# Designing a Minibinder Against a Quorum-Sensing-Regulated Virulence Factor

The target is a protein annotated as a quorum-sensing-regulated virulence factor, from a viral metagenome; the sequence shown may be only one of its domains. Quorum sensing is the signalling by which bacteria coordinate behaviour with population density. The binder is an 80-residue minibinder with three helices.

Target sequence: MKIDYSKIPEHCQKGMKHYIEHGIIPGDFLQAIICNNLVESFARADDTNILYLFDYASFLCNEIPTSAWGSKEKMLEWANGFHPQKPDLPELSEDDYRNGGR

Starting binder sequence: SNEAEVRRLRREIIELAEELDRLMERAGGYNSGEILVKAGEILEPYRRGESGESLVERLRRAREFLKRYVEEMKEEIRAS

Folding the sequences together gives this model.
Amino acid sequence: MKIDYSKIPEHCQKGMKHYIEHGIIPGDFLQAIICNNLVESFARADDTNILYLFDYASFLCNEIPTSAWGSKEKMLEWANGFHPQKPDLPELSEDDYRNGGR
Amino acid sequence: SNEAEVRRLRREIIELAEELDRLMERAGGYNSGEILVKAGEILEPYRRGESGESLVERLRRAREFLKRYVEEMKEEIRAS
Repeated sequence: MKIDYSKIPEHCQKGMKHYIEHGIIPGDFLQAIICNNLVESFARADDTNILYLFDYASFLCNEIPTSAWGSKEKMLEWANGFHPQKPDLPELSEDDYRNGGR
Repeated sequence: SNEAEVRRLRREIIELAEELDRLMERAGGYNSGEILVKAGEILEPYRRGESGESLVERLRRAREFLKRYVEEMKEEIRAS
């Protein structure tokens, strides 16, 4: 099934995609979302994301394998499943990772 | 000011999220993702935003949702 990243706010779509498809750990906000940390999700969200936190939750539940989210251990294990090699970085040059890492 | 009100509302929202987190733990470990998904379903009509709606108004709606959700969890725990 093709993953529909348009369901989350645009400025975090690339950070989430790079985490899911390349195992690249994103910034603090997306980590809070992926790790299912409710308090940190609210605390780290910018003024746009704070009103869309639940879109992130819906995205994870409906689009993403449960092995890729739900705890820090799952996040680290998901990322570790990618081989150590030069990642394909054309999507990693975007500032979206830094915005998502607020 | 709006900036001061935004900071106050965000603090209240964080406190409500902390209370919800404690309630989830007491309820035998409801999956936090399930809680976040339920909240998303309730807030979806407001996520599109409206032209002219201020951040303060949007944060007040989020706060009111969390208050209701916290109360629903308290009732669910009492009913168990």

All structures and outcomes below are computed; nothing here has been measured.

The target's site is mostly helical and largely nonpolar: L38, V39, F42, I50, L51, L53, F54, A57 and C61 offer greasy surface. Around it lie acidic D46, D47 and D55, polar N36 and N37, and the aromatic W69. In the starting design, binder helix 1 lays I13, I14, A17 and L20 over target L38, V39, F42 and A43, while binder R10 forms a salt bridge with target D47 and hydrogen-bonds to the backbone of F42 and A45. Helix 2 covers N36, L38, A57 and C61, and helix 3 reaches I50 and L51.

## S32G and L43V

Both mutations are in binder helix 2. S32 rests against target N36; L43 has no lasting contact with the target. The mutant ranks worse than the starting design, which remains the working design. The model no longer settles on one placement of the binder, so no new contacts can be read. Glycine's flexibility may loosen the helix, but the two changes are not separated.

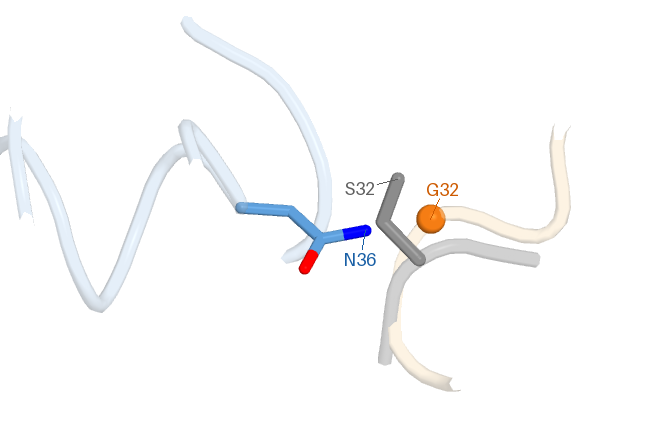
The S32G mutation beside target N36, with the old side chain in gray, the new one in orange and the target in blue. These views use one predicted model apiece and draw its polar contacts as dashes; the discussion ignores those that don't recur across predictions.

## V37K

V37, in binder helix 2, touches target A57 and C61. With this single mutation, predicted affinity falls, and the working design is unchanged. The placement is again uncertain. Here lysine puts a charge where valine met small, mostly nonpolar side chains, a plausible cost in this version of the interface.

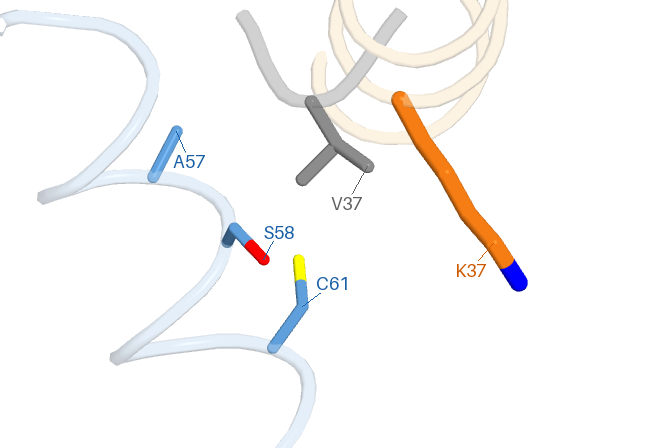
The V37K mutation, laid onto the earlier design's pose, near target A57, S58 and C61.

## S32P and G33I

These neighbours sit in binder helix 2. S32 touches target N36, and the backbone of G33 hydrogen-bonds to the same residue. The modelled interaction becomes far stronger, and this mutant is the new working design. P32 still touches N36; I33 keeps the backbone hydrogen bond and adds contacts with target A57 and W69. The likely reason is the nonpolar surface that isoleucine supplies and glycine lacks, though proline's share is unknown. Binder V37 now meets target F54 instead of A57, and binder E44 comes close to target D55, which has the same charge.

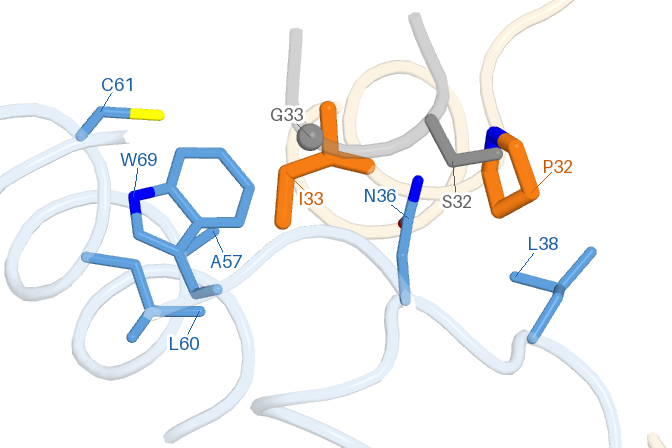
The S32P and G33I mutations near target N36, L38, A57, L60, C61 and W69.

## E41R

E41, in binder helix 2, lies against target F54. Changed alone, it gives a predicted gain, and R41 is carried forward. The arginine touches F54 just as the glutamate did, so the contacts do not explain the improvement.

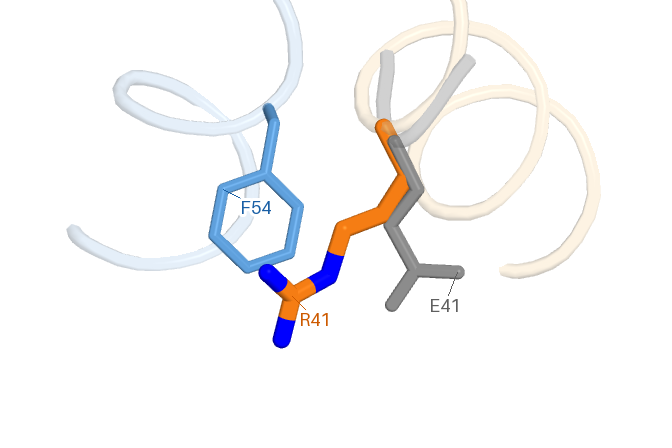
The E41R mutation beside target F54.

## E18A, L36I and E44H

E18, in binder helix 1, touches target V39. L36, in helix 2, covers target L38 and L53, and E44, in the loop that follows, sits near target D55. The triple mutant ranks better than the working design and replaces it. A18 makes only slight contact with V39, and I36 keeps L38 but not L53. H44 reaches target Y52 and F54 and hydrogen-bonds to D55. Replacing a repelling negative charge with a hydrogen-bonding partner is a likely contributor, but the trial does not isolate it.

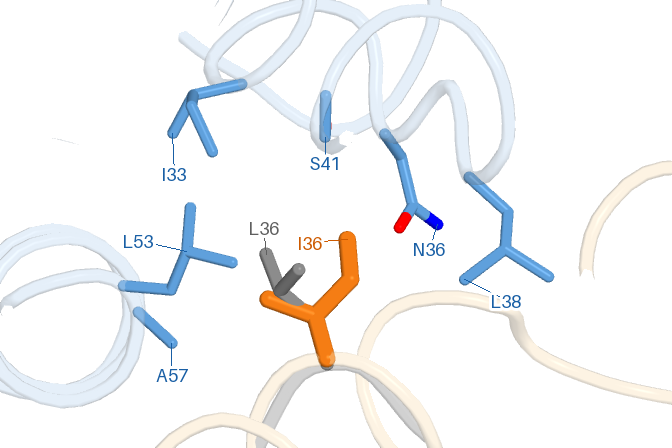
The L36I mutation near target I33, N36, L38, S41, L53 and A57.

## D21E, I33L and R41Y

Binder D21 touches target V39 from helix 1. In helix 2, I33 holds target N36, A57 and W69, and R41 lies on F54. Predicted affinity is essentially unchanged, so the working design stays. E21 and Y41 keep their predecessors' contacts, while L33 keeps N36 and W69 but loses A57. The swaps at 21 and 33 preserve charge and nonpolar character respectively, which may be why little shifts.

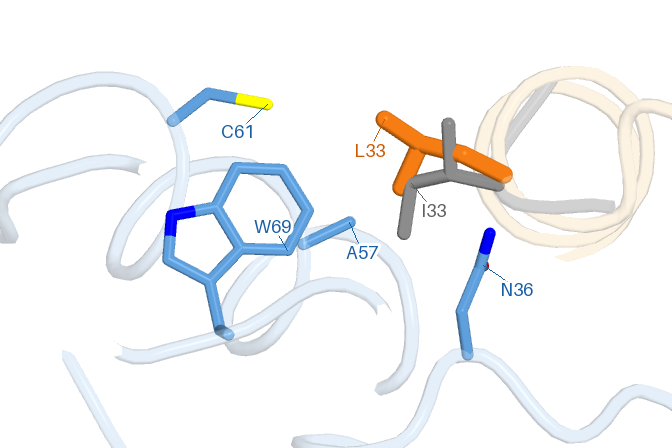
The I33L mutation near target N36, A57, C61 and W69.

## A39W, R41L and P45I

In binder helix 2, A39 touches target F42 and R41 touches F54; in the loop, P45 covers target L51 and Y52. Predicted affinity falls steeply, and the mutant is set aside. L41 still meets F54, but W39 and I45 have no lasting contact with the target. Tryptophan is probably too bulky for the space alanine fills, though the loss at position 45 may matter as much.

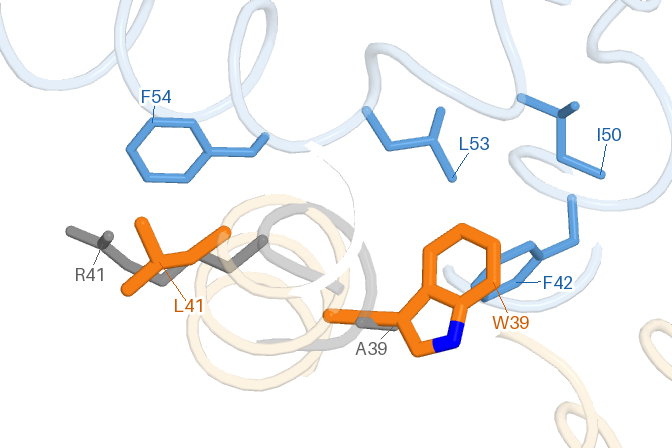
The A39W and R41L mutations near target F42, I50, L53 and F54.

## A18G and R41D

A18, in binder helix 1, only grazes target V39, while R41, in helix 2, lies on target F54. The mutant ranks level with the working design, which is kept. G18 grazes V39 as before, and D41 has little left of the F54 contact. Neither side chain seems to bear much of the interface in this context.

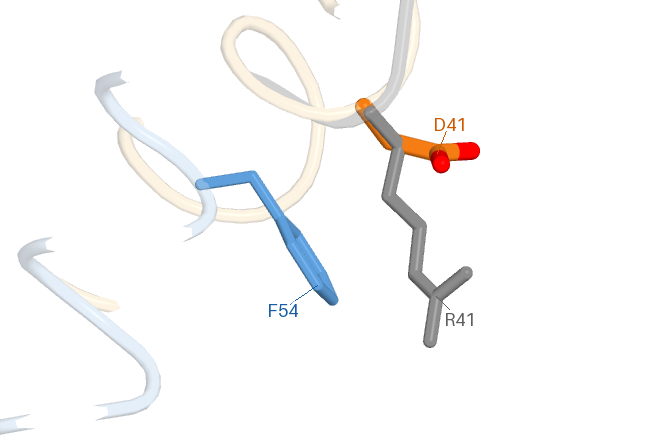
The R41D mutation beside target F54.

## I35V and L55I

Binder I35, in helix 2, covers target L38; binder L55, in helix 3, meets target D47 and L51. There is no clear predicted change, and the working design stands. V35 and I55 reproduce the old contacts, although a hydrogen bond between binder N31 and target N36 disappears. Each swap exchanges one nonpolar side chain for a similar one, which fits the flat result.

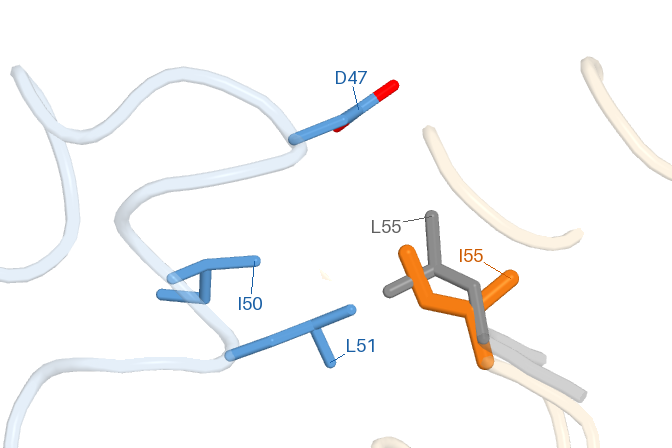
The L55I mutation near target D47, I50 and L51.

## R10H, A17M and L43M

Binder R10 holds target D47 and the backbone of F42 and A45. A17, also in helix 1, touches target L38, V39 and F42, and L43, in helix 2, now rests on I50. The modelled interaction becomes far weaker, so none of the three is kept. The binder's placement is no longer well defined. Histidine is shorter than arginine and often uncharged, so a weakened link to D47 is a reasonable suspect, but the mutations are not tested apart.

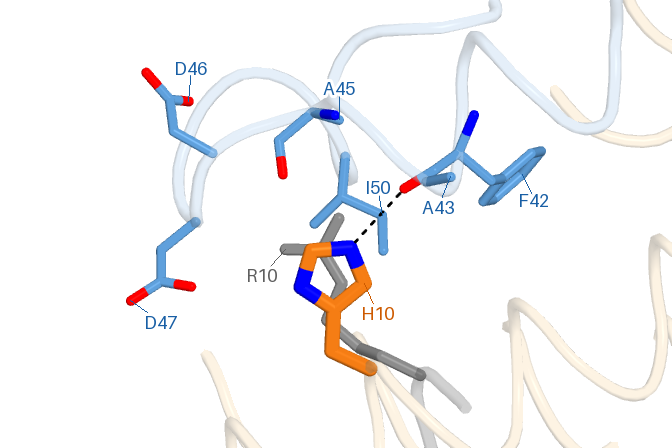
The R10H mutation near target F42, A43, A45, D46, D47 and I50.

## R10Y and L20M

The same arginine changes again, this time with L20, a helix 1 residue that lightly touches target L38. The mutant ranks far worse than the working design, which remains. Its pose is uncertain too. Tyrosine carries no positive charge to pair with D47, which probably hurts; the part played by M20 is unresolved.

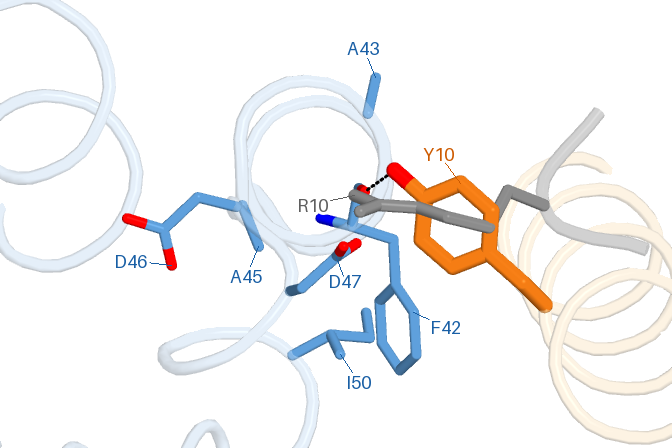
The R10Y mutation, from the mutant that also carries L20M, near target F42, A43, A45, D46, D47 and I50.

## R10Y and P32Y

Here R10Y is paired with a change at P32, the helix 2 residue that touches target N36 and L38. There is a large predicted loss, and the working design is retained. No reliable placement emerges. Losing arginine's charge is again the simplest explanation, with the effect of Y32 left open.

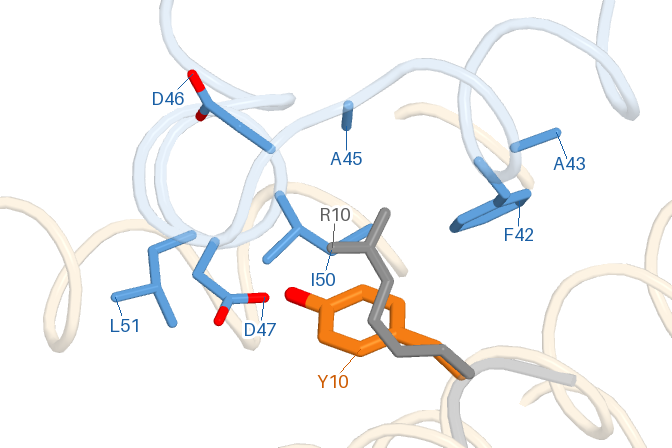
The R10Y mutation, from the mutant that also carries P32Y, laid onto the earlier design's pose near target F42, A43, A45, D46, D47, I50 and L51.

## L20M, I33L and L43Y

L20 grazes target L38, I33 holds N36, A57 and W69, and L43 covers I50. Predicted affinity drops sharply, and the working design is unchanged. Yet M20 touches L38, L33 keeps all of its predecessor's contacts, and the side chain of Y43 hydrogen-bonds to the backbone of I50. Elsewhere, binder A39 loses target F42 and binder P45 loses L51 and Y52. The larger tyrosine may disturb these neighbours, but the contacts do not settle the matter.

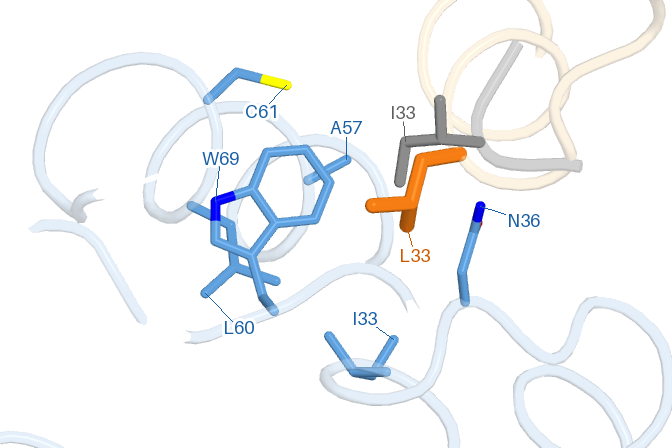
The I33L mutation near target I33, N36, A57, L60, C61 and W69.

## D21W, I35D and L66I

Binder D21 touches target V39, I35 covers L38, and L66, in helix 3, brushes F42. The mutant ranks far worse and is not carried forward. W21 moves to L38 and I66 rests on F42, but D35 has no lasting contact, and the backbone hydrogen bond from binder I33 to target N36 is lost. A charged aspartate suits nonpolar L38 poorly, a likely part of the loss.

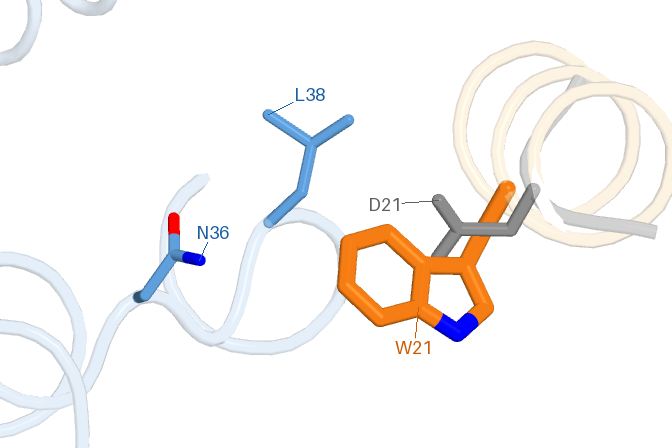
The D21W mutation near target N36 and L38, with the old binder laid onto the new pose.

## A18L and D21E

Both positions are in binder helix 1 and face target V39, A18 lightly and D21 more fully. Predicted affinity barely moves, and the working design stays. L18 makes fuller contact with V39, and E21 keeps the aspartate's. The extra nonpolar contact brings no visible benefit, perhaps because this is the margin of the interface.

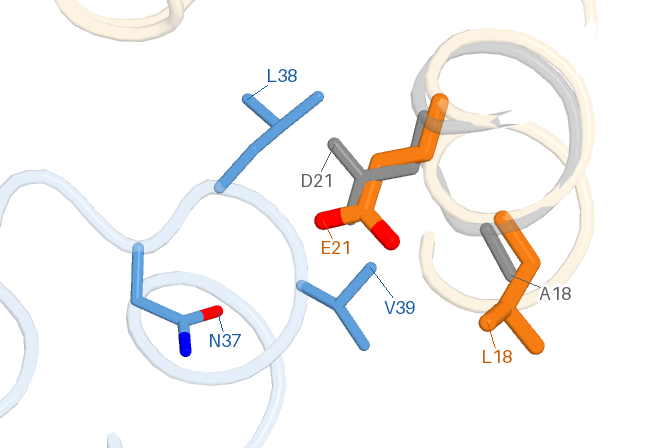
The A18L and D21E mutations near target N37, L38 and V39.

## M24I, V37K and L43M

M24, in binder helix 1, grazes target L38. In helix 2, V37 lies on F54 and L43 on I50. The modelled interaction gets stronger, and this mutant becomes the working design. I24 still grazes L38, K37 touches F54 and A57, and M43 covers both I50 and L51. Methionine's added nonpolar contact may help. K37 accompanies a loss in the starting design and a gain here, so its effect may depend on its surroundings.

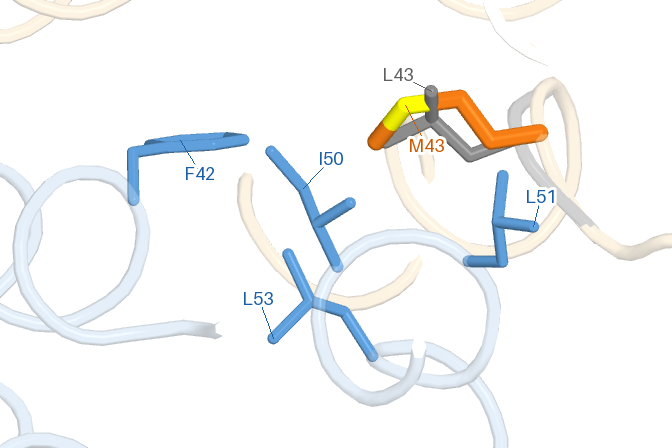
The L43M mutation near target F42, I50, L51 and L53.

## The final design

This last mutant is the best overall, with a predicted affinity far better than the starting design's.

Final binder sequence: SNEAEVRRLRREIIELAAELDRLIERAGGYNPIEIIKKAGRIMHPYRRGESGESLVERLRRAREFLKRYVEEMKEEIRAS

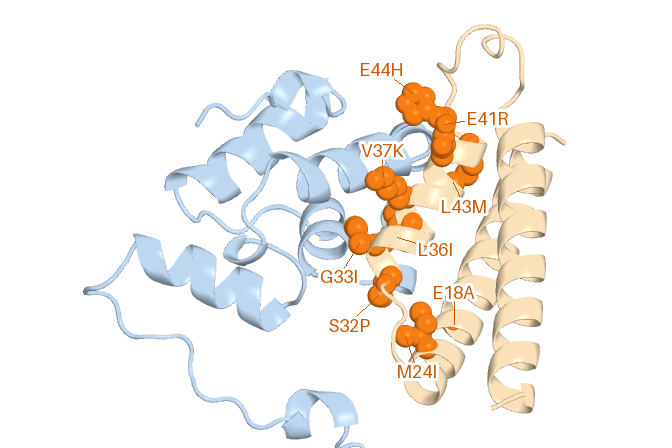
The whole final complex, with the target in pale blue, the binder in pale orange and the side chains that differ from the start as orange spheres.

## What this target wants from a binder

The predictions favor a positively charged arginine at binder position 10, facing target D47. Every replacement tried there ranks far worse, though always alongside another mutation. Beside it, nonpolar I13, I14, A17 and L20 suit target L38, V39, F42 and A43.

On helix 2, the predictions favor a branched or similar nonpolar residue at 33, against target A57 and W69, with its backbone bonded to N36. Leucine there is neutral in one combination and part of a large loss in another. Position 35 should stay nonpolar over L38: valine is tolerated, while aspartate appears in a poor mutant. Small A39 fits near F42, and tryptophan there is best avoided. At 43, methionine over I50 and L51 looks favorable in the final setting, but not in every combination.

In the loop, histidine at 44 suits acidic D55 better than glutamate appears to, and P45 is worth keeping against L51 and Y52. On helix 3, leucine or isoleucine at 55 serves equally well.

Positions 18 and 21 tolerate modest changes. Position 41 gains from glutamate to arginine, yet tyrosine and aspartate later do about as well in combination. Lysine at 37 should be judged only in context. Above all, avoid losing the positive charge opposite D47, burying charge against L38, or crowding F42.